# Mutational analysis of a nanobody designed against a RelE/ParE family toxin

The target was a type II toxin-antitoxin system RelE/ParE family toxin from Actinomycetes.

Target sequence: MSLAFEFHPEADAEFDADVFWYEDREPGLGRRFRMQVGAAVDAVVQDPEAWAVWPGWDREPVVRSKGVHSFSYRVVYFAQDDVLTIVAVANTKRRPGYWRDRVGV

Starting nanobody, numbered sequentially along the chain: QVQLQESGGGLVQPGGSLRLSCAASGFTSSKNSLSWVRQAPGEGREWVSTIIWIFGSPYYADSVKGRFTIARDNVKNTLYLLMDSLKSDDTAVYYCARSKGDGSGSLYWGQGTQVTVSS

In silico complex, binder last:
């Protein structure tokens, strides 16, 4: 288990924007989105190695993702130096791997 | 400036209880976790418990499940660890820790508070 958990700043910003976007379209939808992302994060934190490696990822740190129930999103993350980092709350309709430069060199 | 300060440690008999506190200040993001980590003499640091502010989800190491409870007070910006049914194996310095929240993977640590369970 990692000692700490964080969102990458760009993942933080995009998640907040999407929560707001959903809530603006329909009252309560942003809350439901946030709850489902939270459930995916719970699963990741509890068992960080249980989820699929990002397709074609062949370098350290290993990047994995977990699907968000009911939304076309994936929580993209890695663990390094005792910190589990969410690098994206990725809408699957965006360019795959748009977040790659958020992963340490 | 970021500050983490633990308190509430002490000497307790097996089966006893303690409440640890961690006063936290200087943080700007509510999405990062606060964690309890402990270190026994001559051993490495062991993760104990985490709470993620925005989701409110608590997590525990198997060794403490059912005995320890993590809680937060957002108004006071304080993290608690309620420890019940203490065992000698729980003897350690207890730290609170948090990521810097800048994507670096770096941690802020408190100074630690000693818990001693003496049989």
């Amino acid at each position: 288990m990692s000692l700490a958990f964080e969102f990458h700043p760009e993942a933080d910003a995009e998640f907040d924007a999407d929560v707001f976007w959903y809530e603006d379209r329909e009252p309560g939808l942003g809350r439901r989105f946030r709850m489902q992302v939270g459930a995916a994060v719970d699963a990741v934190v509890q068992d960080p190695e249980a989820w699929a490696v990002w397709p074609g990822w062949d370098r350290e740190p290993v990047v994995r993702s977990k699907g968000v129930h009911s939304f076309s999103y994936r929580v993209v993350y890695f663990a390094q130096d005792d910190v589990l980092t969410i690098v994206a709350v990725a809408n699957t309709k965006r360019r795959p791997g748009y977040w790659r430069d958020r992963v340490g060199v | 400036q970021v500050q983490l300060q633990e308190s509430g440690g002490g000497l307790v008999q097996p089966g006893g209880s303690l409440r640890l506190s961690c006063a936290a200040s200087g943080f700007t993001s509510s999405k990062n976790s606060l964690s309890w980590v402990r270190q026994a003499p001559g051993e490495g640091r062991e993760w104990v418990s985490t709470i993620i502010w925005i989701f409110g989800s608590p997590y525990y190491a198997d060794s403490v499940k059912g005995r320890f409870t993590i809680a937060r007070d957002n108004v006071k910006n304080t993290l608690y660890l309620l420890m019940d049914s203490l065992k000698s194996d729980d003897t350690a310095v207890y730290y609170c820790a948090r990521s810097k929240g800048d994507g670096s993977g770096s941690l802020y640590w408190g100074q630690g508070t000693q818990v001693t369970v003496s049989s």

All structures and effects reported here were computed by a predictive model rather than measured.

## Tyr59Asn + Gly105Ser

In the starting nanobody, Tyr59 of CDR2 hydrogen-bonded to target Asp42 and rested against the helical residues Asp42, Val45 and Gln46. Gly105 of CDR3 only grazed the target. Replacing them with asparagine and serine, respectively, reduced predicted binding, and the starting design remained the current lead. The candidate could not be placed reliably on the target. Asparagine may be too short to cover the helix as the ring did, although the mutations were not tested separately.

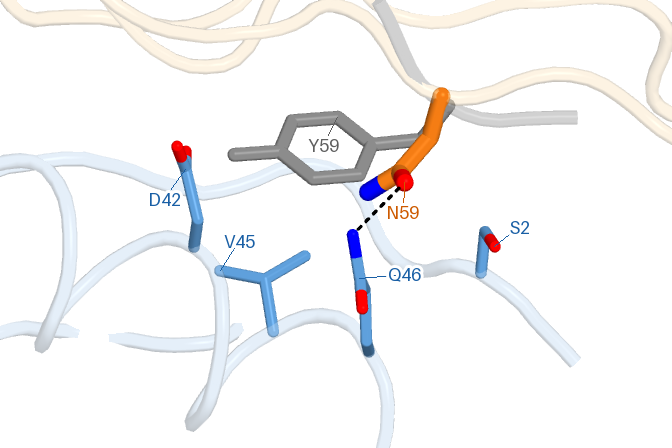
Tyr59Asn beside target Asp42, Val45 and Gln46, with the old side chain in gray, the new one in orange and target residues in blue. Dashes in these pictures mark polar contacts in a single prediction; the text follows the consensus of the predictions, so the two can differ.

## Ser99Asp + Asp102Phe

Both mutations lay in CDR3. Ser99 had hydrogen-bonded to the backbone of target Phe5 and to Glu6, against which it also packed, while the binder's Asp102 sat near that same negatively charged glutamate. Predicted binding was much weaker, and no dependable binding geometry emerged. An aspartate at position 99 plausibly brought repulsion closer to target Glu6, outweighing any relief at position 102.

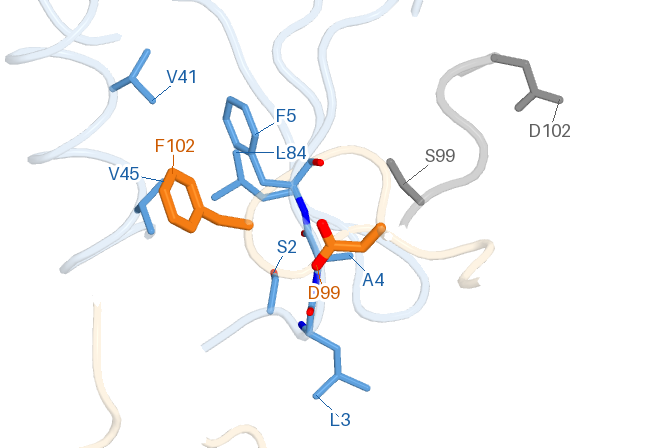
Ser99Asp + Asp102Phe overlaid on the earlier pose, with target Leu3, Ala4, Phe5 and Val41.

## Tyr59Arg + Gly101Tyr

This candidate placed arginine where the binder's Tyr59 met the target helix, and tyrosine where the backbone of its Gly101 hydrogen-bonded to target Glu6. The pair greatly reduced predicted binding and left the new contacts uncertain. Arginine could in principle pair with target Asp42, but losing the ring, restricting a flexible CDR3 position, or both may have cost more.

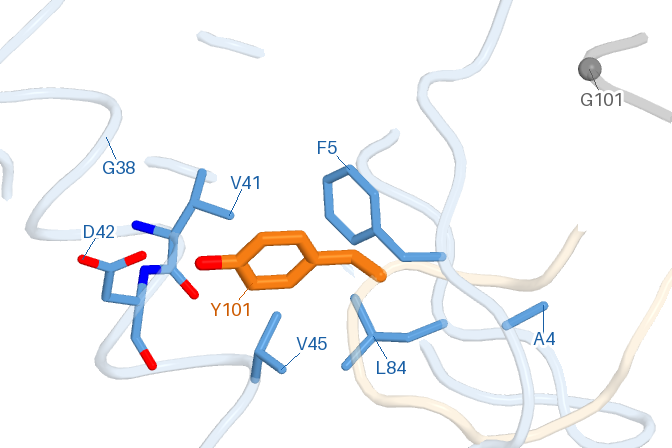
Gly101Tyr superimposed on the earlier pose, with target Phe5, Val41, Asp42 and Val45.

## Ile54Tyr + Ser99Ala

Ile54 of CDR2 had engaged target Arg34 through a backbone hydrogen bond, and Ser99 of CDR3 had bonded to target Phe5 and Glu6. With tyrosine and alanine in their places, predicted binding was much stronger, and the candidate became the current lead.

Tyr54 lay against target Phe15 and Arg34, while Ala99 stayed against Glu6 without the serine's hydrogen bonds. The binder's Phe55 also reached target Val37, and its Leu107 lost contact with target Leu3. The new ring probably covered more of the helical surface, but this comparison could not divide the credit between the mutations.

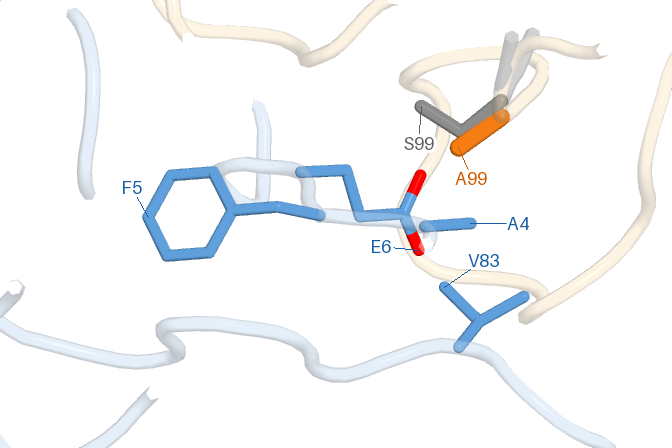
Ser99Ala next to target Ala4, Phe5, Glu6 and Val83.

## Ser35Gly + Lys100Gly

Glycine replaced both Ser35 of CDR1, which hydrogen-bonded to the backbone of target Leu3, and Lys100 of CDR3, which only brushed target Glu6. Predicted binding fell far below that of the current lead, and the complex could not be modelled with confidence. Loss of the serine hydroxyl was one likely cause, and added backbone flexibility may have contributed.

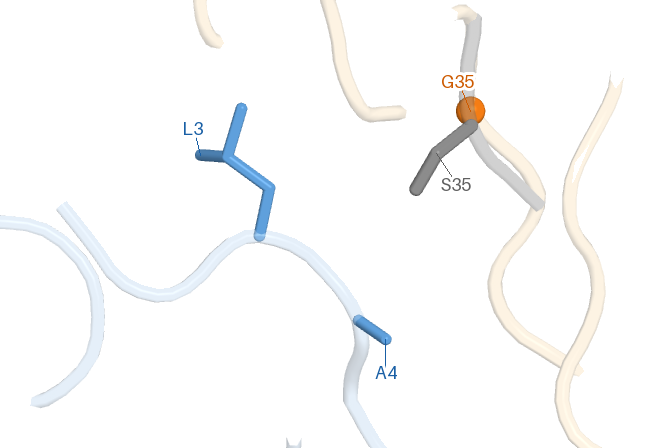
Ser35Gly overlaid on the earlier pose, beside target Leu3 and Ala4.

## Ser33Gly

Ser33 of CDR1 paired backbone to backbone with target Phe5, and its side chain both touched that residue and hydrogen-bonded to its main chain. Mutation to glycine improved predicted binding and was carried forward.

Only the backbone pairing survived at this position. Elsewhere, framework Arg45 gained contact with target Leu3 and a salt bridge to target Asp82. Removing the side chain may have let the nanobody settle more comfortably against the target strand.

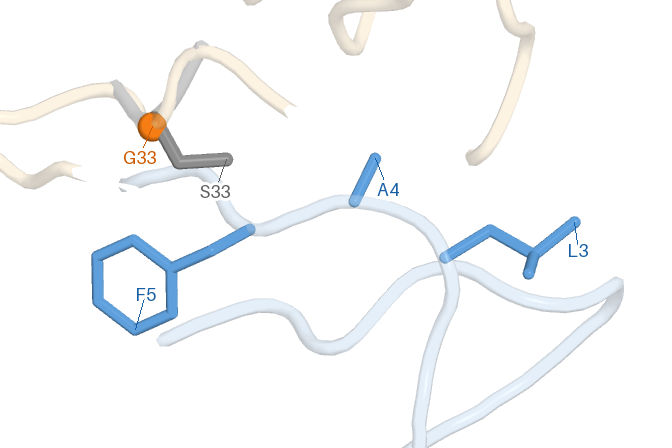
Ser33Gly alongside target Leu3, Ala4 and Phe5.

## Phe55Leu + Tyr59Leu

Two aromatic residues of CDR2 became leucine. Phe55 had nestled among target Phe7, Phe15, Val37, Gly38 and Val41, and Tyr59 had covered target Asp42, Val45 and Gln46. A large reduction in predicted binding followed. Leu55 met only target Arg34, and Leu59 only Val45, with the hydrogen bond to Asp42 gone. Hydrophobicity alone apparently could not replace the size and shape of one or both rings.

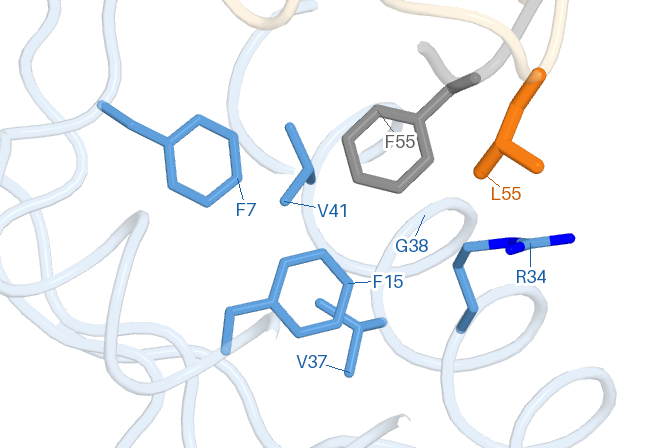
Phe55Leu with target Phe7, Phe15, Arg34, Val37, Gly38 and Val41.

## Tyr54Gln + Gly103His

Glutamine replaced the binder's Tyr54, which leaned on target Phe15 and Arg34, and histidine replaced Gly103 of CDR3, whose backbone hydrogen-bonded to target Glu6. This candidate was predicted to bind much more weakly, and its orientation was unresolved. Glutamine lacks a broad aromatic face, and histidine may have disturbed a loop shape that glycine allowed.

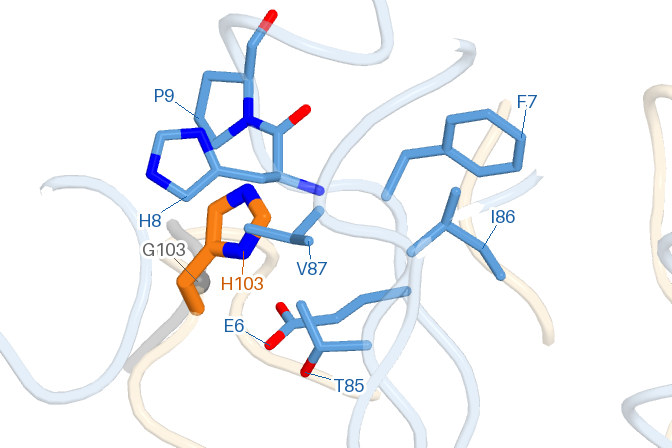
Gly103His superimposed on the earlier pose, with target Glu6, Phe7, His8 and Pro9.

## Asn32Phe

Asn32 of CDR1 sat against target Glu6 and hydrogen-bonded to the backbone of Phe7. Its replacement by phenylalanine was enough to weaken predicted binding greatly. The ring made only glancing contact with target Phe5, and the binder's Gly103 lost its hydrogen bond to target Glu6. The site appeared to need a compact polar group able to satisfy the strand's backbone.

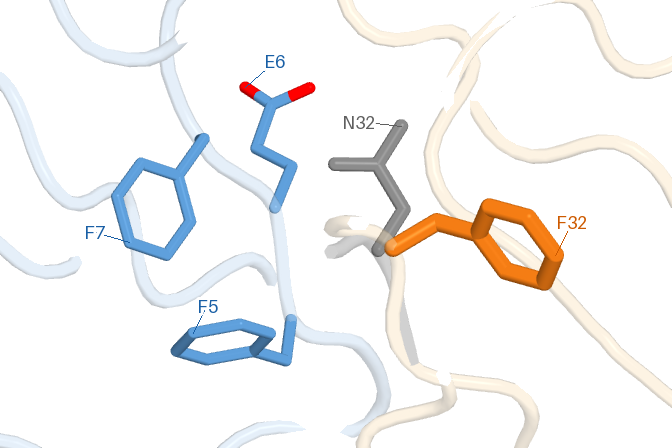
Asn32Phe beside target Phe5, Glu6 and Phe7.

## Pro58Thr + Leu107Ile

This candidate changed Pro58 of CDR2, which had no consistent target contact, and Leu107 of CDR3, which touched target Ala4 and Val83. Predicted binding was stronger, and both mutations entered the current lead.

Ile107 kept the leucine's contacts and added target Asp82, whereas Thr58 still had no stable partner. Framework Arg45 lost its contacts with target Leu3 and Asp82, suggesting that they were dispensable. Isoleucine's branching may have suited this surface better, though an indirect effect of removing the proline was also possible.

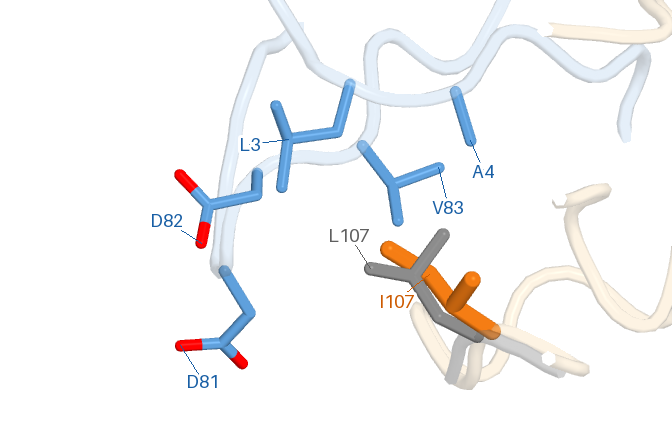
Leu107Ile near target Leu3, Ala4, Asp81, Asp82 and Val83.

## Gly101Asn + Gly105Arg

Side chains were added at two CDR3 glycines: Gly101, whose backbone bonded to target Glu6, and Gly105, which skimmed target Glu6, Asp81 and Val83. Predicted binding was essentially unchanged, so the current lead was retained.

Asn101 preserved the backbone bond and also bonded to the main chain of target Phe7. Arg105 lay across target Phe78, Gln80 and Val83, forming a hydrogen bond to Gln80 and a salt bridge to Asp81. These added contacts did not explain the neutral result.

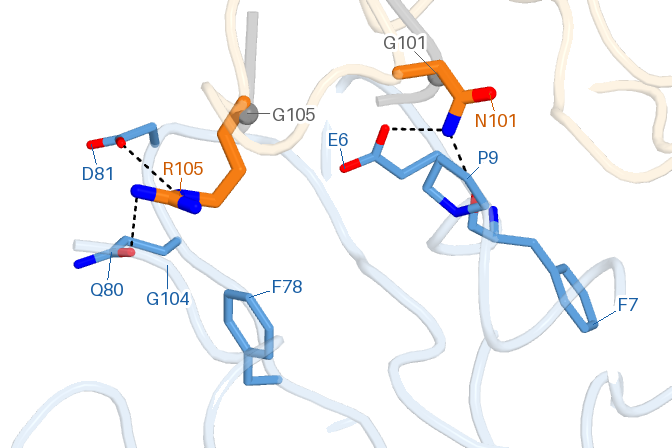
Gly101Asn + Gly105Arg with target Glu6, Phe7, Phe78, Gln80 and Asp81.

## Tyr54Thr

The binder's Tyr54, which covered target Phe15 and Arg34, was mutated alone to threonine. Predicted binding dropped sharply. Thr54 offered only a backbone hydrogen bond to target Arg34, as the starting isoleucine had. This isolated the tyrosine's contribution, which most likely came from packing that a short, branched side chain could not reproduce.

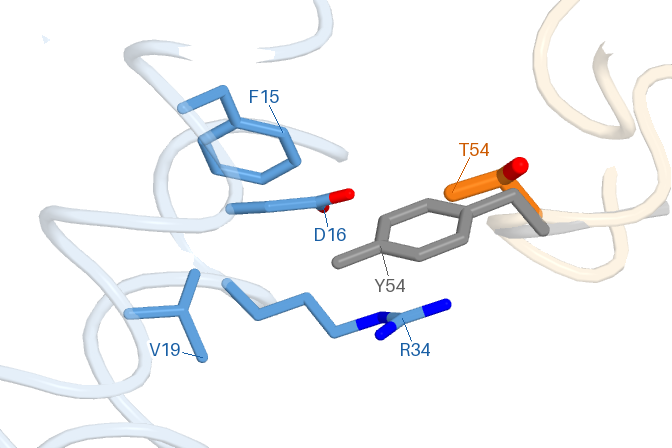
Tyr54Thr facing target Phe15, Asp16, Val19 and Arg34.

## Ser35Val + Ile107Leu

Valine replaced the binder's Ser35, the hydrogen-bond partner of the target Leu3 backbone. Its Ile107, in contact with target Ala4, Asp82 and Val83, reverted to leucine. The result was much weaker predicted binding. Both new residues scarcely reached the target, and the binder's Tyr59 no longer packed against target Asp42. Since leucine had been tolerated in earlier leads, the valine, which has no hydroxyl, was the likelier main cause.

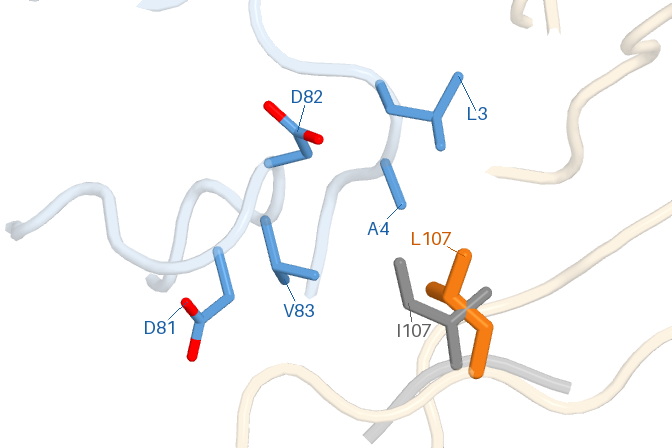
Ile107Leu near target Leu3, Ala4, Asp82 and Val83.

## Tyr54Ile + Asp102Ser

The binder's Tyr54, seated on target Phe15 and Arg34, returned to isoleucine, while serine removed the charge of its Asp102 near target Glu6. Together they reduced predicted binding. Ile54 touched target Arg34, as did the neighbouring Phe55, but it missed target Phe15, and Ser102 made only marginal contacts. Any relief of repulsion seemed too small to offset the lost ring.

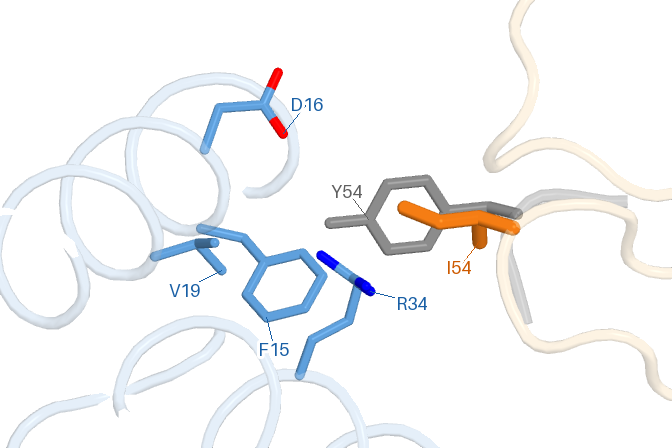
Tyr54Ile facing target Phe15, Asp16, Val19 and Arg34.

## Asn32His + Tyr54Ile

The same reversion was paired with histidine in place of the binder's Asn32, which touched target Glu6 and bonded to the Phe7 backbone. Relative to the current lead, predicted binding was weaker. His32 stayed against target Glu6 without that hydrogen bond, and Ile54 again reached only target Arg34. The loss was milder than with Asn32Phe, suggesting that the smaller, polar histidine was easier to accommodate.

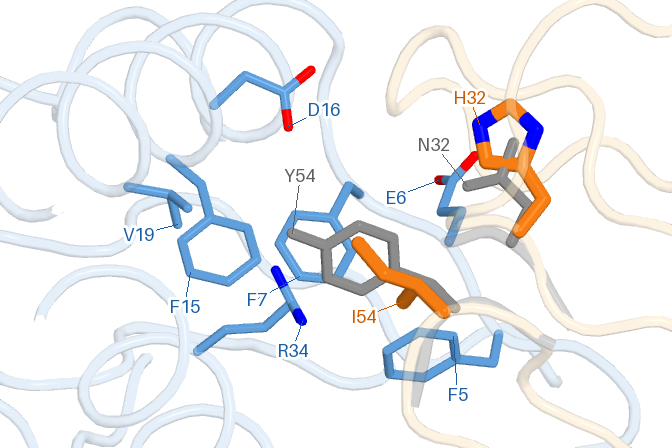
Asn32His + Tyr54Ile with target Glu6, Phe7, Phe15 and Arg34.

## Tyr59Lys + Gly103Glu

Charged residues replaced the binder's Tyr59, which spanned target Asp42, Val45 and Gln46, and its Gly103, which bonded to target Glu6. Predicted binding was greatly reduced. Lys59 hardly engaged the helix, although the binder's Ser57 gained a hydrogen bond to target Asp42, and Glu103 lost the backbone bond to target Glu6. As with arginine, a complementary charge seemed a poor substitute for the tyrosine, though the CDR3 mutation may have shared responsibility.

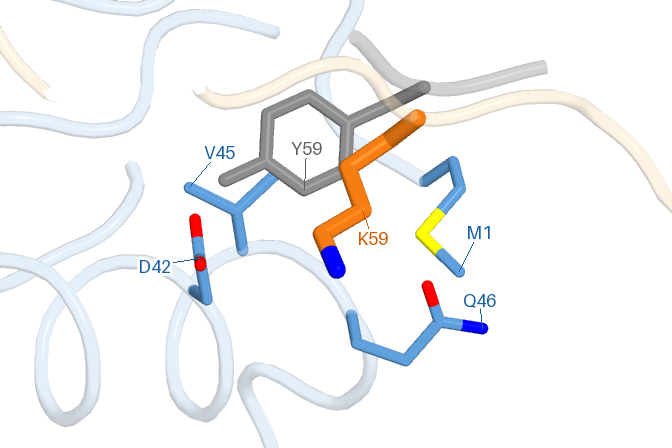
Tyr59Lys beside target Met1, Asp42, Val45 and Gln46.

## Gly33Phe + Ser35Arg

Phenylalanine and arginine were introduced in CDR1, where Gly33 and Ser35 hydrogen-bonded to the backbones of target Phe5 and Leu3, respectively. The candidate showed far weaker predicted binding and yielded no trustworthy arrangement of the complex. The close approach of the two chains probably left no room for such large side chains.

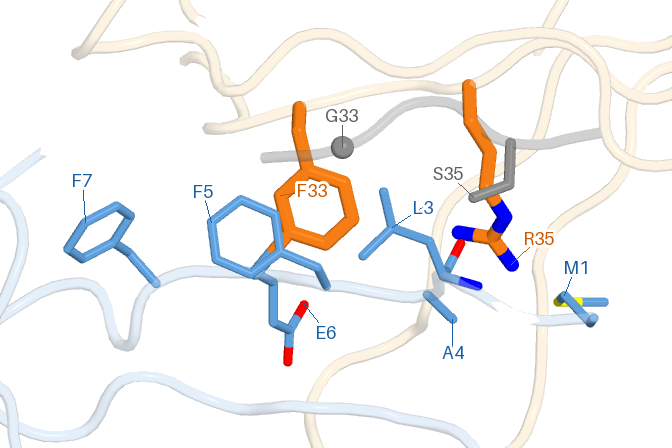
Gly33Phe + Ser35Arg with target Leu3, Ala4, Phe5 and Glu6.

## Gly33Ala + Phe55Asp

Alanine replaced the binder's Gly33, the backbone partner of target Phe5. Aspartate replaced its Phe55, which occupied the patch formed by target Phe7, Phe15, Val37, Gly38 and Val41. Predicted binding weakened greatly, and no contacts could be assigned with confidence. Burying a carboxylate in a nonpolar site was the likeliest penalty, while the alanine's own effect remained unknown.

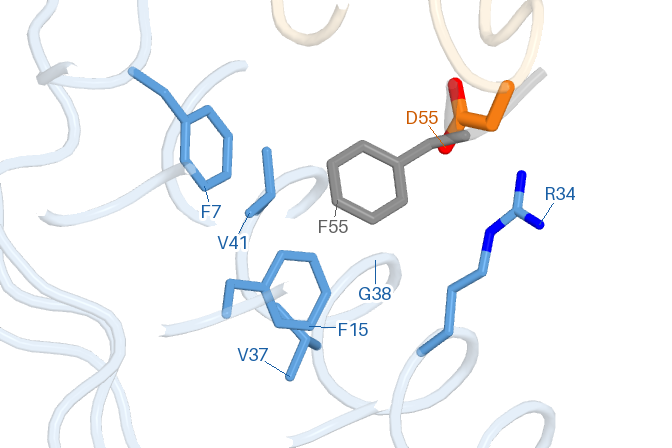
Phe55Asp overlaid on the earlier pose, with target Phe7, Phe15, Val37 and Val41.

## The final design and the preferences of the target

The best design overall carried Ser33Gly + Ile54Tyr + Pro58Thr + Ser99Ala + Leu107Ile. Its predicted binding was much stronger than that of the starting nanobody, and its interface was modelled with confidence.

Final sequence: QVQLQESGGGLVQPGGSLRLSCAASGFTSSKNGLSWVRQAPGEGREWVSTIIWYFGSTYYADSVKGRFTIARDNVKNTLYLLMDSLKSDDTAVYYCARAKGDGSGSIYWGQGTQVTVSS

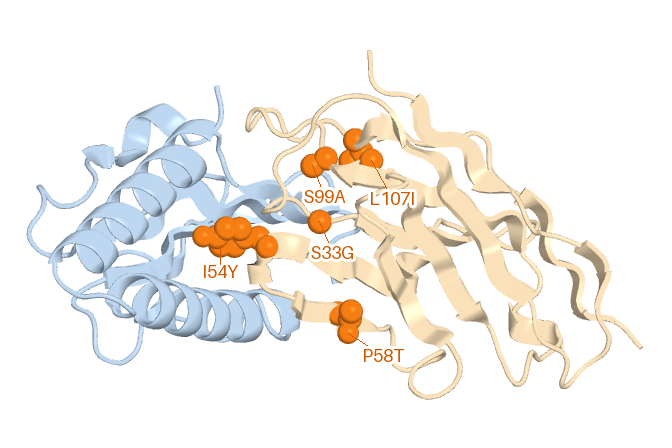
The final complex, with the target in pale blue, the binder in pale orange and side chains that differ from the start as orange spheres.

Along the target's N-terminal strand, the predictions favored small binder residues that hydrogen-bond to the backbone: Asn32, Gly33 and Ser35. Against the helices, they favored aromatic residues in CDR2, with Tyr54 over target Phe15 and Arg34, Phe55 in the nonpolar patch, and Tyr59 at target Asp42. Single mutations supported the choices at positions 32, 33 and 54, whereas the others rested on paired changes.

In CDR3, the favored design kept compact residues at positions 99, 101 and 103 around target Glu6, and isoleucine at 107 against target Ala4, Asp82 and Val83. Its Lys31 formed salt bridges to target Asp12 and Asp16, and framework Val37, Trp47 and Trp109 surrounded target Leu3, though these binder positions were never varied.

The predictions disfavored candidates that crowded the strand with bulky CDR1 side chains, removed the Ser35 hydroxyl, placed new acidic residues near target Glu6, or exchanged the CDR2 rings for aliphatic, polar or charged groups.